Biochemist: The surface this binder covers on acyl-coenzyme A thioesterase 13-like, from Periplaneta americana, is mostly a helix near the N terminus, plus some nearby loops.

The target sequence is MSRNGLKFMESLFKKLVTAKDIDRVLENVKITNVGEGSLQAELLLAPEHQNKRGTLHGGMTATLVDMLSTMALMTHEVGVPGVTVDLHISYLKTATTGETVVIDCNTLKAGKSLAFLDIELKMKETGKLIAKASHTKHIGSV

The starting design, an 88-residue minibinder, is SPDDDEPNPIVFNVMNFRVRIFRRGGYWIVDATQKKPVKLSRSTIKLIVDAFILFMKEEHGVSPDNLRDVRVHIDPRGKVSIRIILKA

This is the structural model for those sequences.
């Protein structure tokens, strides 16, 4: 993926988050890599991403997973956002303000009707899993 | 027209699009043509157009207020082509 392709995907992300009225919370997400059916992003955790205890809010994680995996699917040859069938998230480790989270999204399969997406959130410094998710999307008909 | 292209157009692939961006006659032209025919909803096309407009603002300093035209064409094979025209 070219530098201009990466920058376009960042612009697409910004428009998608504005549509959900959560752009202030997600403005510091950086798209770091884009493939064919894959996308990687980073987020430096700040107080606005967290509750009063300073840990990443589970709803924030779900929003990141939903939006970034959808963008990963859009980089696949099928090229459509699809409609969520289900989304499952396992929360494995807490992350706190000042830590950087890597979000790694991959299209495992895009069939005729369904696409299956894999998402991992990892601590950038250590590589350890913070969360793991599966996202199934319907892509069959328009 | 291919014969009217600026020297050194910006060319890249993203998603299912081949993109060409160039200057002509005081305008920026953004051409995005699908590599394979894939049906797109009106809302998906709008999202893509809005993303290109933001891309032009952030990467080339072109105000969204400079937008002059957006054209969407579907050729006989079903390929979607988008042309965005912004005043330079």
């Amino acid at each position: 993926m070219s530098r201009n392709g990466l920058k376009f995907m960042e612009s697409l992300f910004k428009k998608l988050v504005t549509a959900k009225d959560i752009d202030r919370v997600l403005e510091n997400v950086k798209i770091t890599n884009v493939g064919e059916g894959s996308l990687q992003a980073e987020l430096l955790l700040a107080p606005e991403h967290q509750n009063k205890r300073g840990t990443l809010h589970g709803g924030m994680t779900a929003t990141l997973v939903d939006m970034l995996s959808t963008m990963a699917l859009m980089t696949h040859e099928v090229g459509v956002p699809g409609v969520t069938v289900d989304l499952h998230i396992s929360y494995l480790k807490t992350a706190t303000t000042g830590e950087t989270v890597v979000i790694d999204c991959n299209t495992l399969k895009a069939g005729k009707s369904l696409a299956f997406l894999d998402i991992e959130l990892k601590m950038k410094e250590t590589g350890k899993l913070i969360a793991k998710a599966s996202h199934t999307k319907h892509i069959g008909s328009v | 027209s291919p014969d009217d292209d600026e020297p050194n157009p910006i060319v890249f692939n993203v998603m299912n699009f081949r993109v060409r961006i160039f200057r002509r006659g005081g305008y920026w032209i953004v051409d995005a043509t699908q590599k394979k025919p894939v049906k797109l909803s009106r809302s998906t096309i709008k999202l893509i157009v809005d993303a290109f407009i933001l891309f032009m603002k952030e990467e080339h300093g072109v105000s969204p207020d400079n937008l002059r035209d957006v054209r969407v064409h579907i050729d006989p094979r079903g390929k979607v082509s988008i042309r965005i025209i912004l005043k330079a």

How do they fit together?

Structural biologist: All structures and binding effects here are inferred by computation, not observed. The binder's first helix lies along the target helix, with A51, F52 and F55 around target F8, and L47 against target L12, K15 and L16. From the binder's first strand, F12 and V14 cover target G5 and its neighbours. Each variant is compared with the incumbent, the best design so far.

Biochemist: What does Y27F/L47G/E58V do?

Structural biologist: It performs about the same in silico, so the starting design stays. Glycine gives up most of L47's packing, and valine loses the salt bridge to target K14. Binder position 27 has no steady contact either way. New packing of binder M15 on target F8 and binder T44 on target P81 may compensate.

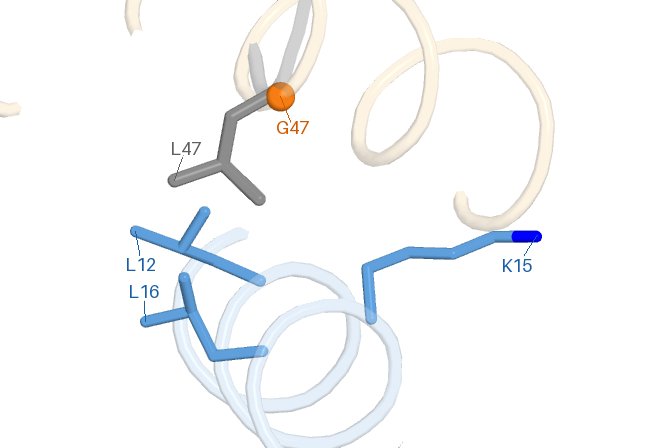
L47G beside target L12, K15 and L16, with the old side chain gray, the new one orange and target residues blue. The close-ups each come from a single predicted structure, whose polar contacts are dashed; the text goes by what most predictions agree on, which may be fewer bonds.

Biochemist: And L47G/L54P/L86F?

Structural biologist: Again, no real change is expected. In the binder's helix, proline keeps only target K15 from the patch L54 covered, and E58's salt bridge goes, but the backbone of A51 gains a hydrogen bond to target S11. Binder position 86 stays off the interface. This incumbent apparently tolerates losing the leucine at 47.

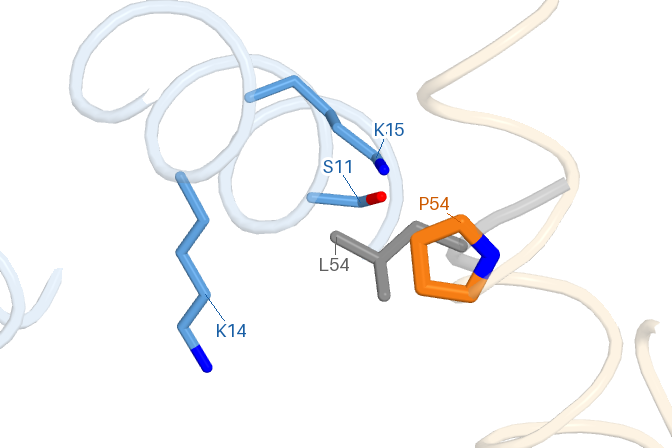
L54P with target S11, K14 and K15.

Biochemist: What about A51G/E58A/G78N?

Structural biologist: This is expected to be a stronger binder and becomes the incumbent. Binder positions 51 and 58 now only graze the target, and 78 makes no steady contact. Elsewhere, binder N16 gains a hydrogen bond to the backbone of target E77, and binder T44 meets target P81. Removing the methyl at 51 might let the helices settle differently, but no edit can be credited alone.

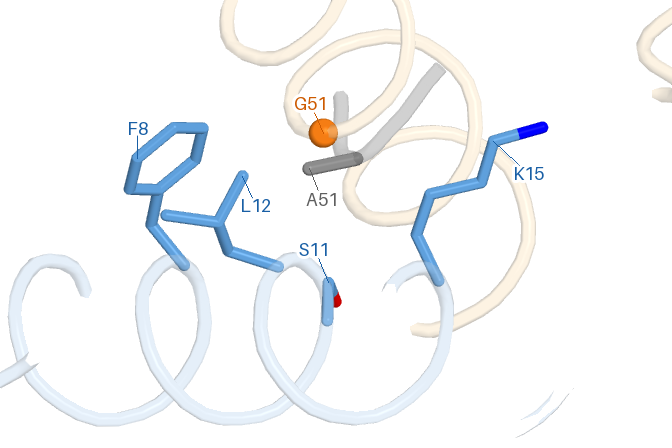
A51G with target F8, S11, L12 and K15.

Biochemist: How does F12T/T44L/L47I fare?

Structural biologist: It is far less likely to bind, by the model, and has no reliable placement on the target. In the incumbent, binder F12 covers target N4 and G5, T44 meets target P81, and L47 meets target L12 and L16. Glycine leaves a flat patch that a ring can cover, and threonine may be too small for it.

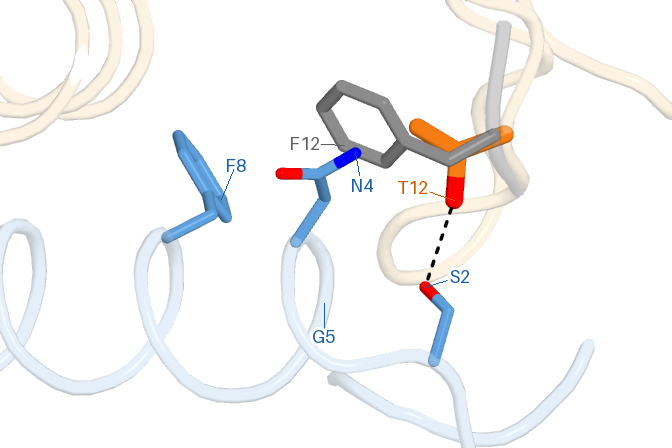
F12T with target S2, N4, G5 and F8.

Biochemist: What comes of N16Q/F55K/E59A?

Structural biologist: It is expected to hurt badly. In the binder's loop, glutamine loses the hydrogen bond to target E77. Lysine at 55 bonds to target N4 but drops the packing on target K7, and alanine at 59 gives up a salt bridge to target R3. Adding positive charge and removing negative charge probably suits this basic stretch poorly.

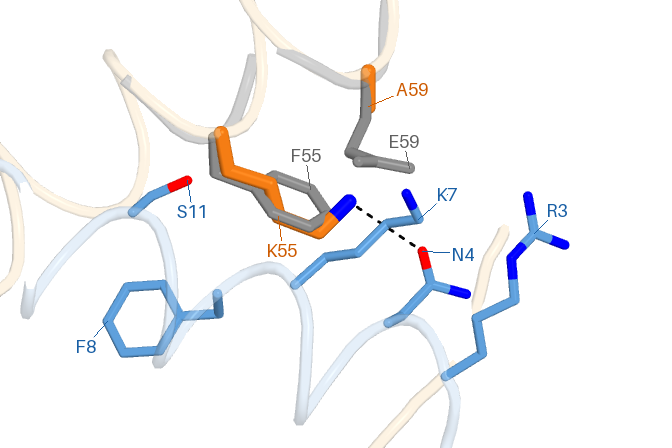
F55K/E59A with target R3, N4, K7 and F8.

Biochemist: And F12L/V38A/L54F?

Structural biologist: It underperforms by a wide margin in silico. Leucine at 12 keeps target N4 but leaves G5, and binder V14 loses target G5 and M9. Alanine in the binder's loop only brushes target V78. Phenylalanine at 54 reaches more of the target helix, which apparently cannot make up for the loosened strand.

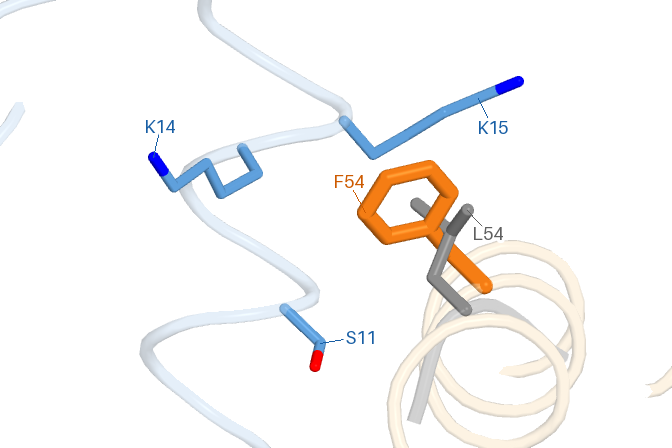
L54F with target S11, K14 and K15.

Biochemist: What happens with L40I/F52S/F55L?

Structural biologist: The prediction is a much weaker binder. Serine at 52 nearly loses target F8, and leucine at 55 keeps target K7 and F8 but not N4. Binder position 40 remains marginal. Stripping both rings from around target F8 plausibly matters, and binder K46 also ends up near the like charge of target K15.

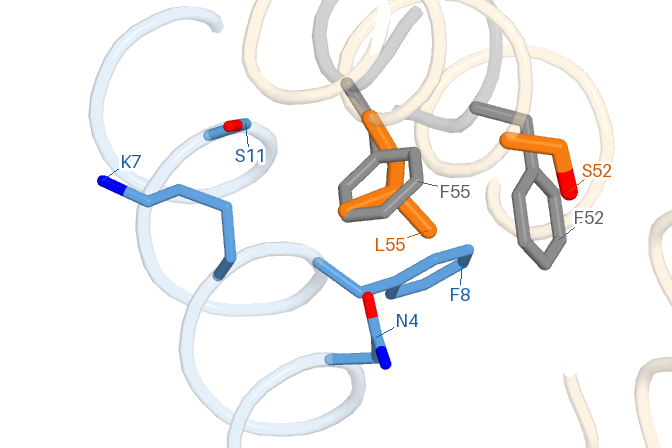
F55L/F52S with target N4, K7, F8 and S11.

Biochemist: What about I10L/I48Y/G51Y?

Structural biologist: These are expected to hurt a great deal. All were light contacts and now engage more: leucine with target N4, Y48 through a hydrogen bond to the backbone of target G79, and Y51 with target F8, L12 and M74. However, binder T44, L47 and D50 each lose packing, suggesting that the added bulk displaces the helix.

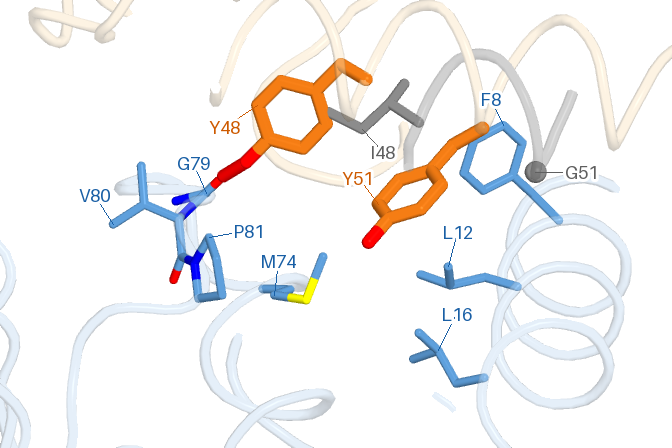
G51Y/I48Y with target F8, L12, M74 and G79.

Biochemist: And N16G/K36P/F52I?

Structural biologist: It underperforms in silico, though not drastically. Glycine loses the hydrogen bond to target E77, and proline trades a salt bridge with that residue for packing on target V78. Isoleucine at 52 still meets target F8. Weaker polar anchoring of the binder's loops could explain the decline.

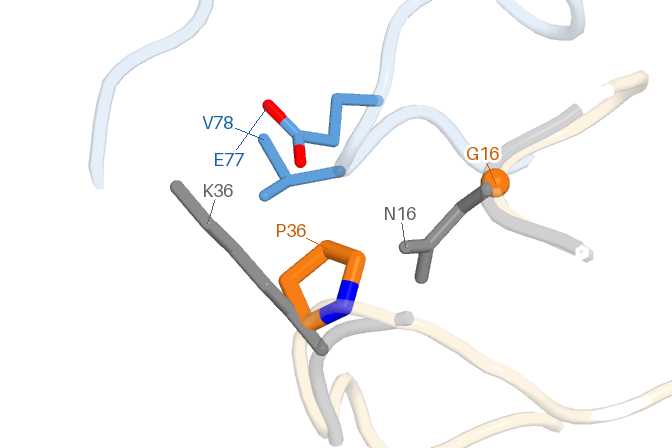
K36P/N16G with target E77 and V78.

Biochemist: How about F12L/V14H/F55Y?

Structural biologist: By the model, it is much less likely to bind, with no trustworthy bound arrangement to inspect. Binder V14 normally sits against target G5, F8 and M9, a nonpolar spot that may reject a larger, polar histidine. But the binder's phenylalanines flanking target N4 change too, so the cause is unresolved.

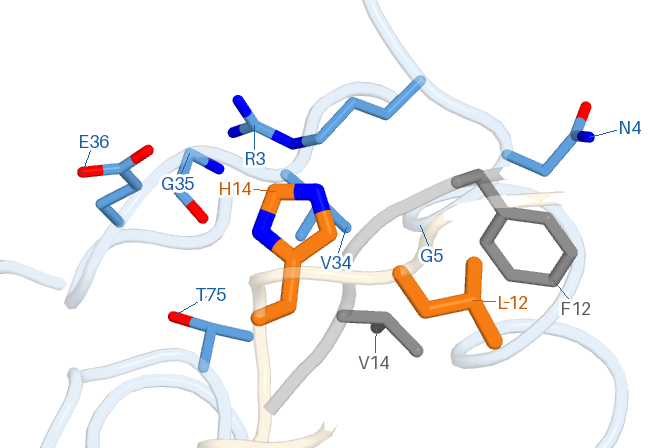
V14H/F12L with target R3, N4 and G5.

Biochemist: What does D50Q/F52M/L54Q give?

Structural biologist: A far weaker binder is expected, although much of the packing survives. Methionine still meets target F8, both glutamines meet target K15, and Q54 adds target S11. The clear loss is binder D50's salt bridge to target K15, but the contacts don't account for so large a drop.

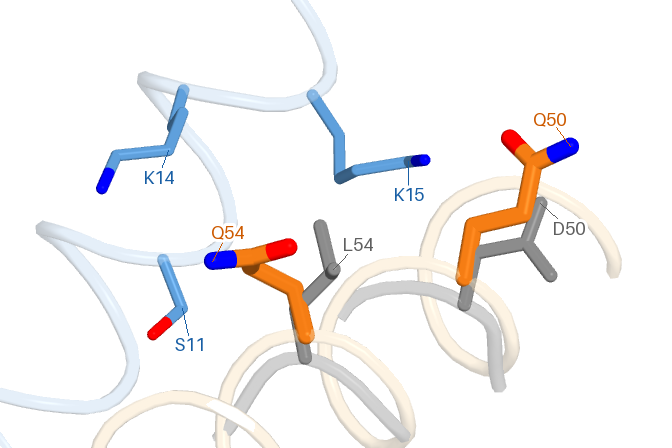
L54Q/D50Q with target S11, K14 and K15.

Biochemist: And F22Y/V38H/A58E?

Structural biologist: It outperforms in silico and takes over as incumbent. Histidine exchanges valine's packing on target V78 for a hydrogen bond to the backbone of target I139. The restored glutamate bonds to target S11 and pairs with target K14, while binder position 22 stays out of contact. Binder N16 now holds target E77 backbone to backbone, and binder D50's salt bridge goes. The new polar anchors may be responsible, though neither is isolated.

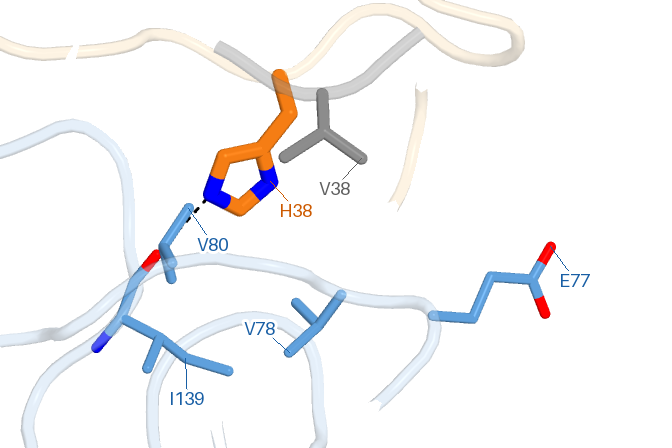
V38H with target E77, V78, V80 and I139.

Biochemist: What about G51K/L54I/F55Y?

Structural biologist: This is expected to hurt severely, and no dependable complex emerges. Binder G51 lies close to target F8, S11, L12 and K15, with L54 and F55 packed along the same helix. Lysine at 51, like tyrosine earlier, may need more room than there is, though either accompanying edit could contribute.

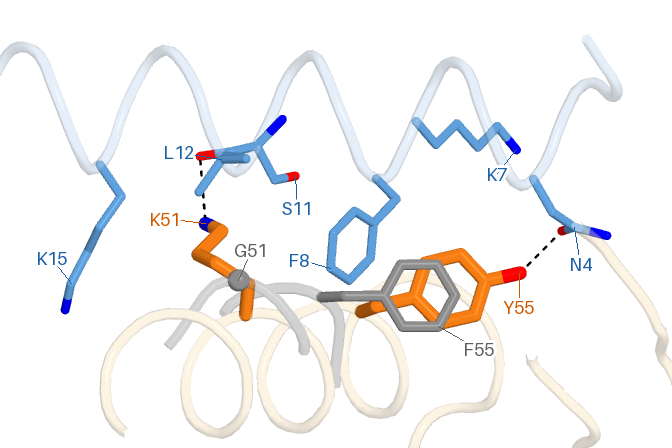
F55Y/G51K with target N4, K7, F8, L12 and K15.

Biochemist: How does K35R/L54F/F55H do?

Structural biologist: It underperforms heavily in silico. Arginine switches the loop's salt bridge from target E77 to target E36. Phenylalanine at 54 keeps leucine's partners, while histidine at 55 loses target N4. Binder N16 and H38 also lose their hydrogen bonds to the target backbone, so the disturbance seems to spread.

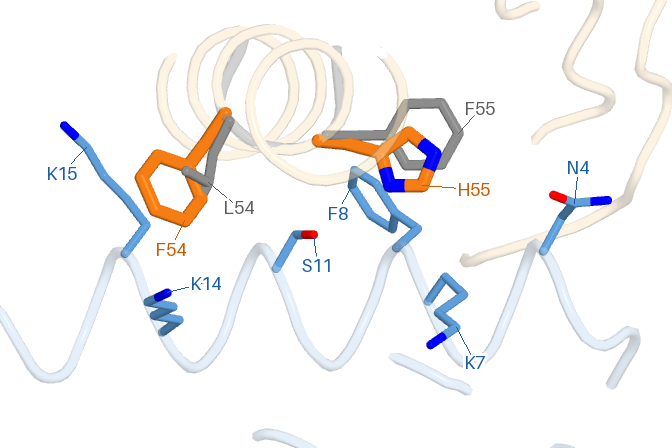
F55H/L54F with target N4, K7, F8, S11, K14 and K15.

Biochemist: And F12L/L47I/I48A?

Structural biologist: It is far less likely to bind, by the model, and its position is too uncertain to read contacts from. The edits remove the ring over target N4 and G5, reshape the side chain against target L12, K15 and L16, and shorten one grazing target F8. Losing binder F12 is a recurring suspect.

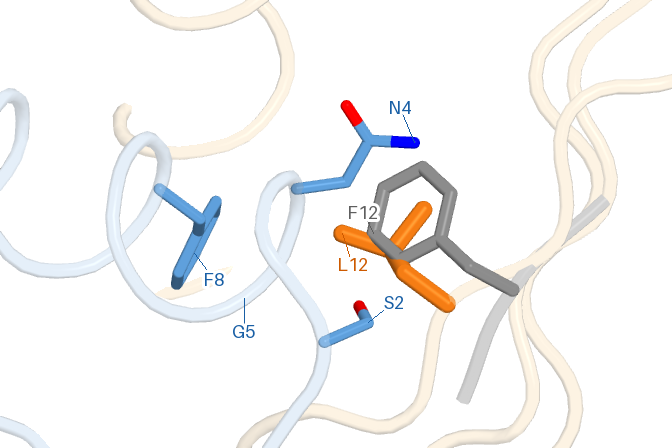
F12L with target S2, N4, G5 and F8.

Biochemist: What comes of F12M/M15E/F55I?

Structural biologist: It is expected to be a much weaker binder, again without a credible docked structure. Binder M15 rests on target M9, L12 and G79, so glutamate would bring charge into largely nonpolar surroundings. Methionine and isoleucine preserve hydrophobicity at 12 and 55, but lack the flat faces that met the target helix.

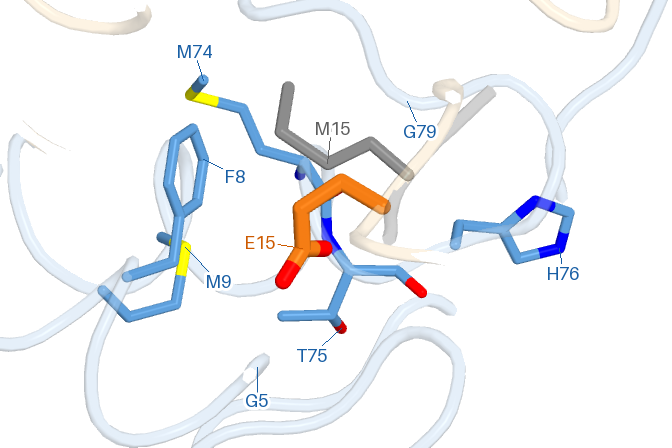
M15E with target F8, M9, M74 and G79.

Biochemist: What about L47I/F55W/E59M?

Structural biologist: In silico, it underperforms sharply. Tryptophan keeps the partners of binder F55 and adds target S11, but isoleucine loses target K15, and methionine cannot form the salt bridge to target R3. The hydrogen bonds from binder N16 and H38 disappear too. Perhaps the larger ring shifts the fit, or the lost charge matters.

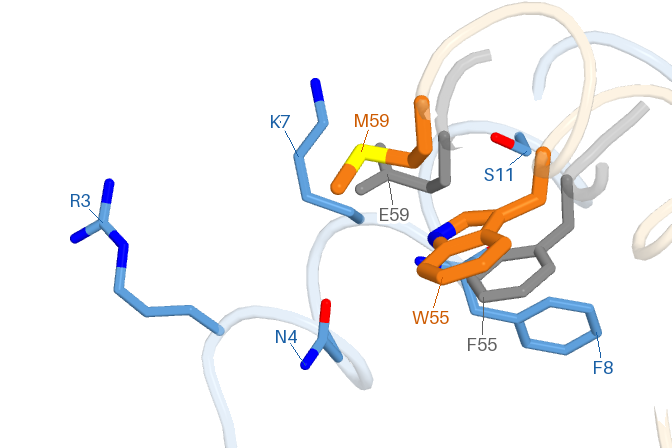
F55W/E59M with target R3, N4, K7, F8 and S11.

Biochemist: And L40N/T44I/L47K?

Structural biologist: A large drop in binding is predicted. Binder positions 40 and 44 still only skim target V80 and P81. Lysine at 47 keeps target L16 but loses L12 and K15, and binder N16 loses its backbone bond. Since glycine was tolerated at 47 in the starting design, an unwelcome charge near target K15 may matter more than lost packing.

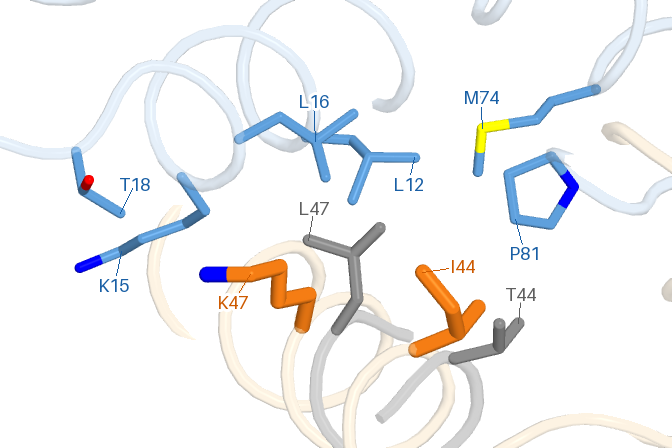
L47K/T44I with target L12, K15, L16 and P81.

Biochemist: What does M15H/K35R/L54A do?

Structural biologist: It is expected to hurt substantially. Histidine leaves target M9, L12 and G79 to hydrogen-bond with the backbones of target G35 and T75. Arginine loses the salt bridge to target E77, and alanine retains only target S11. Binder V14 also slips off target G5 and M9, suggesting that the new bonds come at the strand's expense.

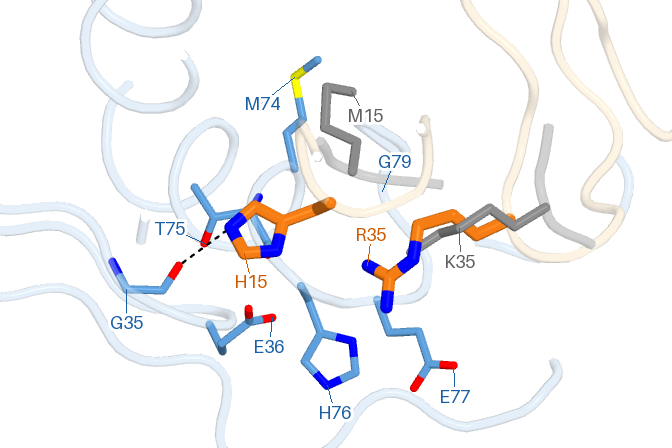
M15H/K35R with target G35, E36, T75 and E77.

Biochemist: Which design comes out best overall?

Structural biologist: The one carrying F22Y/V38H/A51G/G78N, with position 58 back to its original glutamate. It is expected to be a far stronger binder than the start, and its interface is predicted with confidence.

Its sequence is SPDDDEPNPIVFNVMNFRVRIYRRGGYWIVDATQKKPHKLSRSTIKLIVDGFILFMKEEHGVSPDNLRDVRVHIDPRNKVSIRIILKA

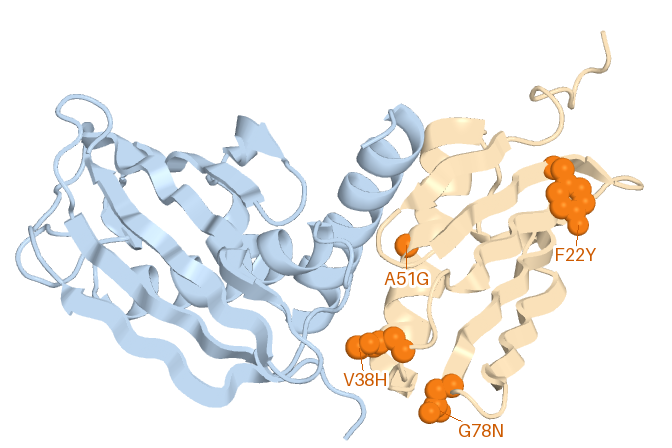
The final complex, with the target pale blue, the binder pale orange and side chains that differ from the start as orange spheres.

Biochemist: So what does this target want from a binder?

Structural biologist: The predictions favor a close, nonpolar fit around target G5, F8, M9 and L12. On the binder, that means phenylalanines at 12, 52 and 55, valine at 14, methionine at 15 and minimal bulk at 51. Every variant replacing F12 or F55 fares far worse, although always alongside other edits. Leucines at 47 and 54 suit the stretch around target K15, though the starting design tolerates glycine and proline there, respectively.

Around that core, they favor binder E59 facing target R3, binder K35 facing target E77, and hydrogen bonds from binder N16 and H38 to the target's loop backbone. Binder E58 complements target K14 but appears dispensable. They disfavor bulk at 51, polar replacements at 14 and 15, added positive charge along the target's basic helix, and extra contacts gained at the cost of the existing fit.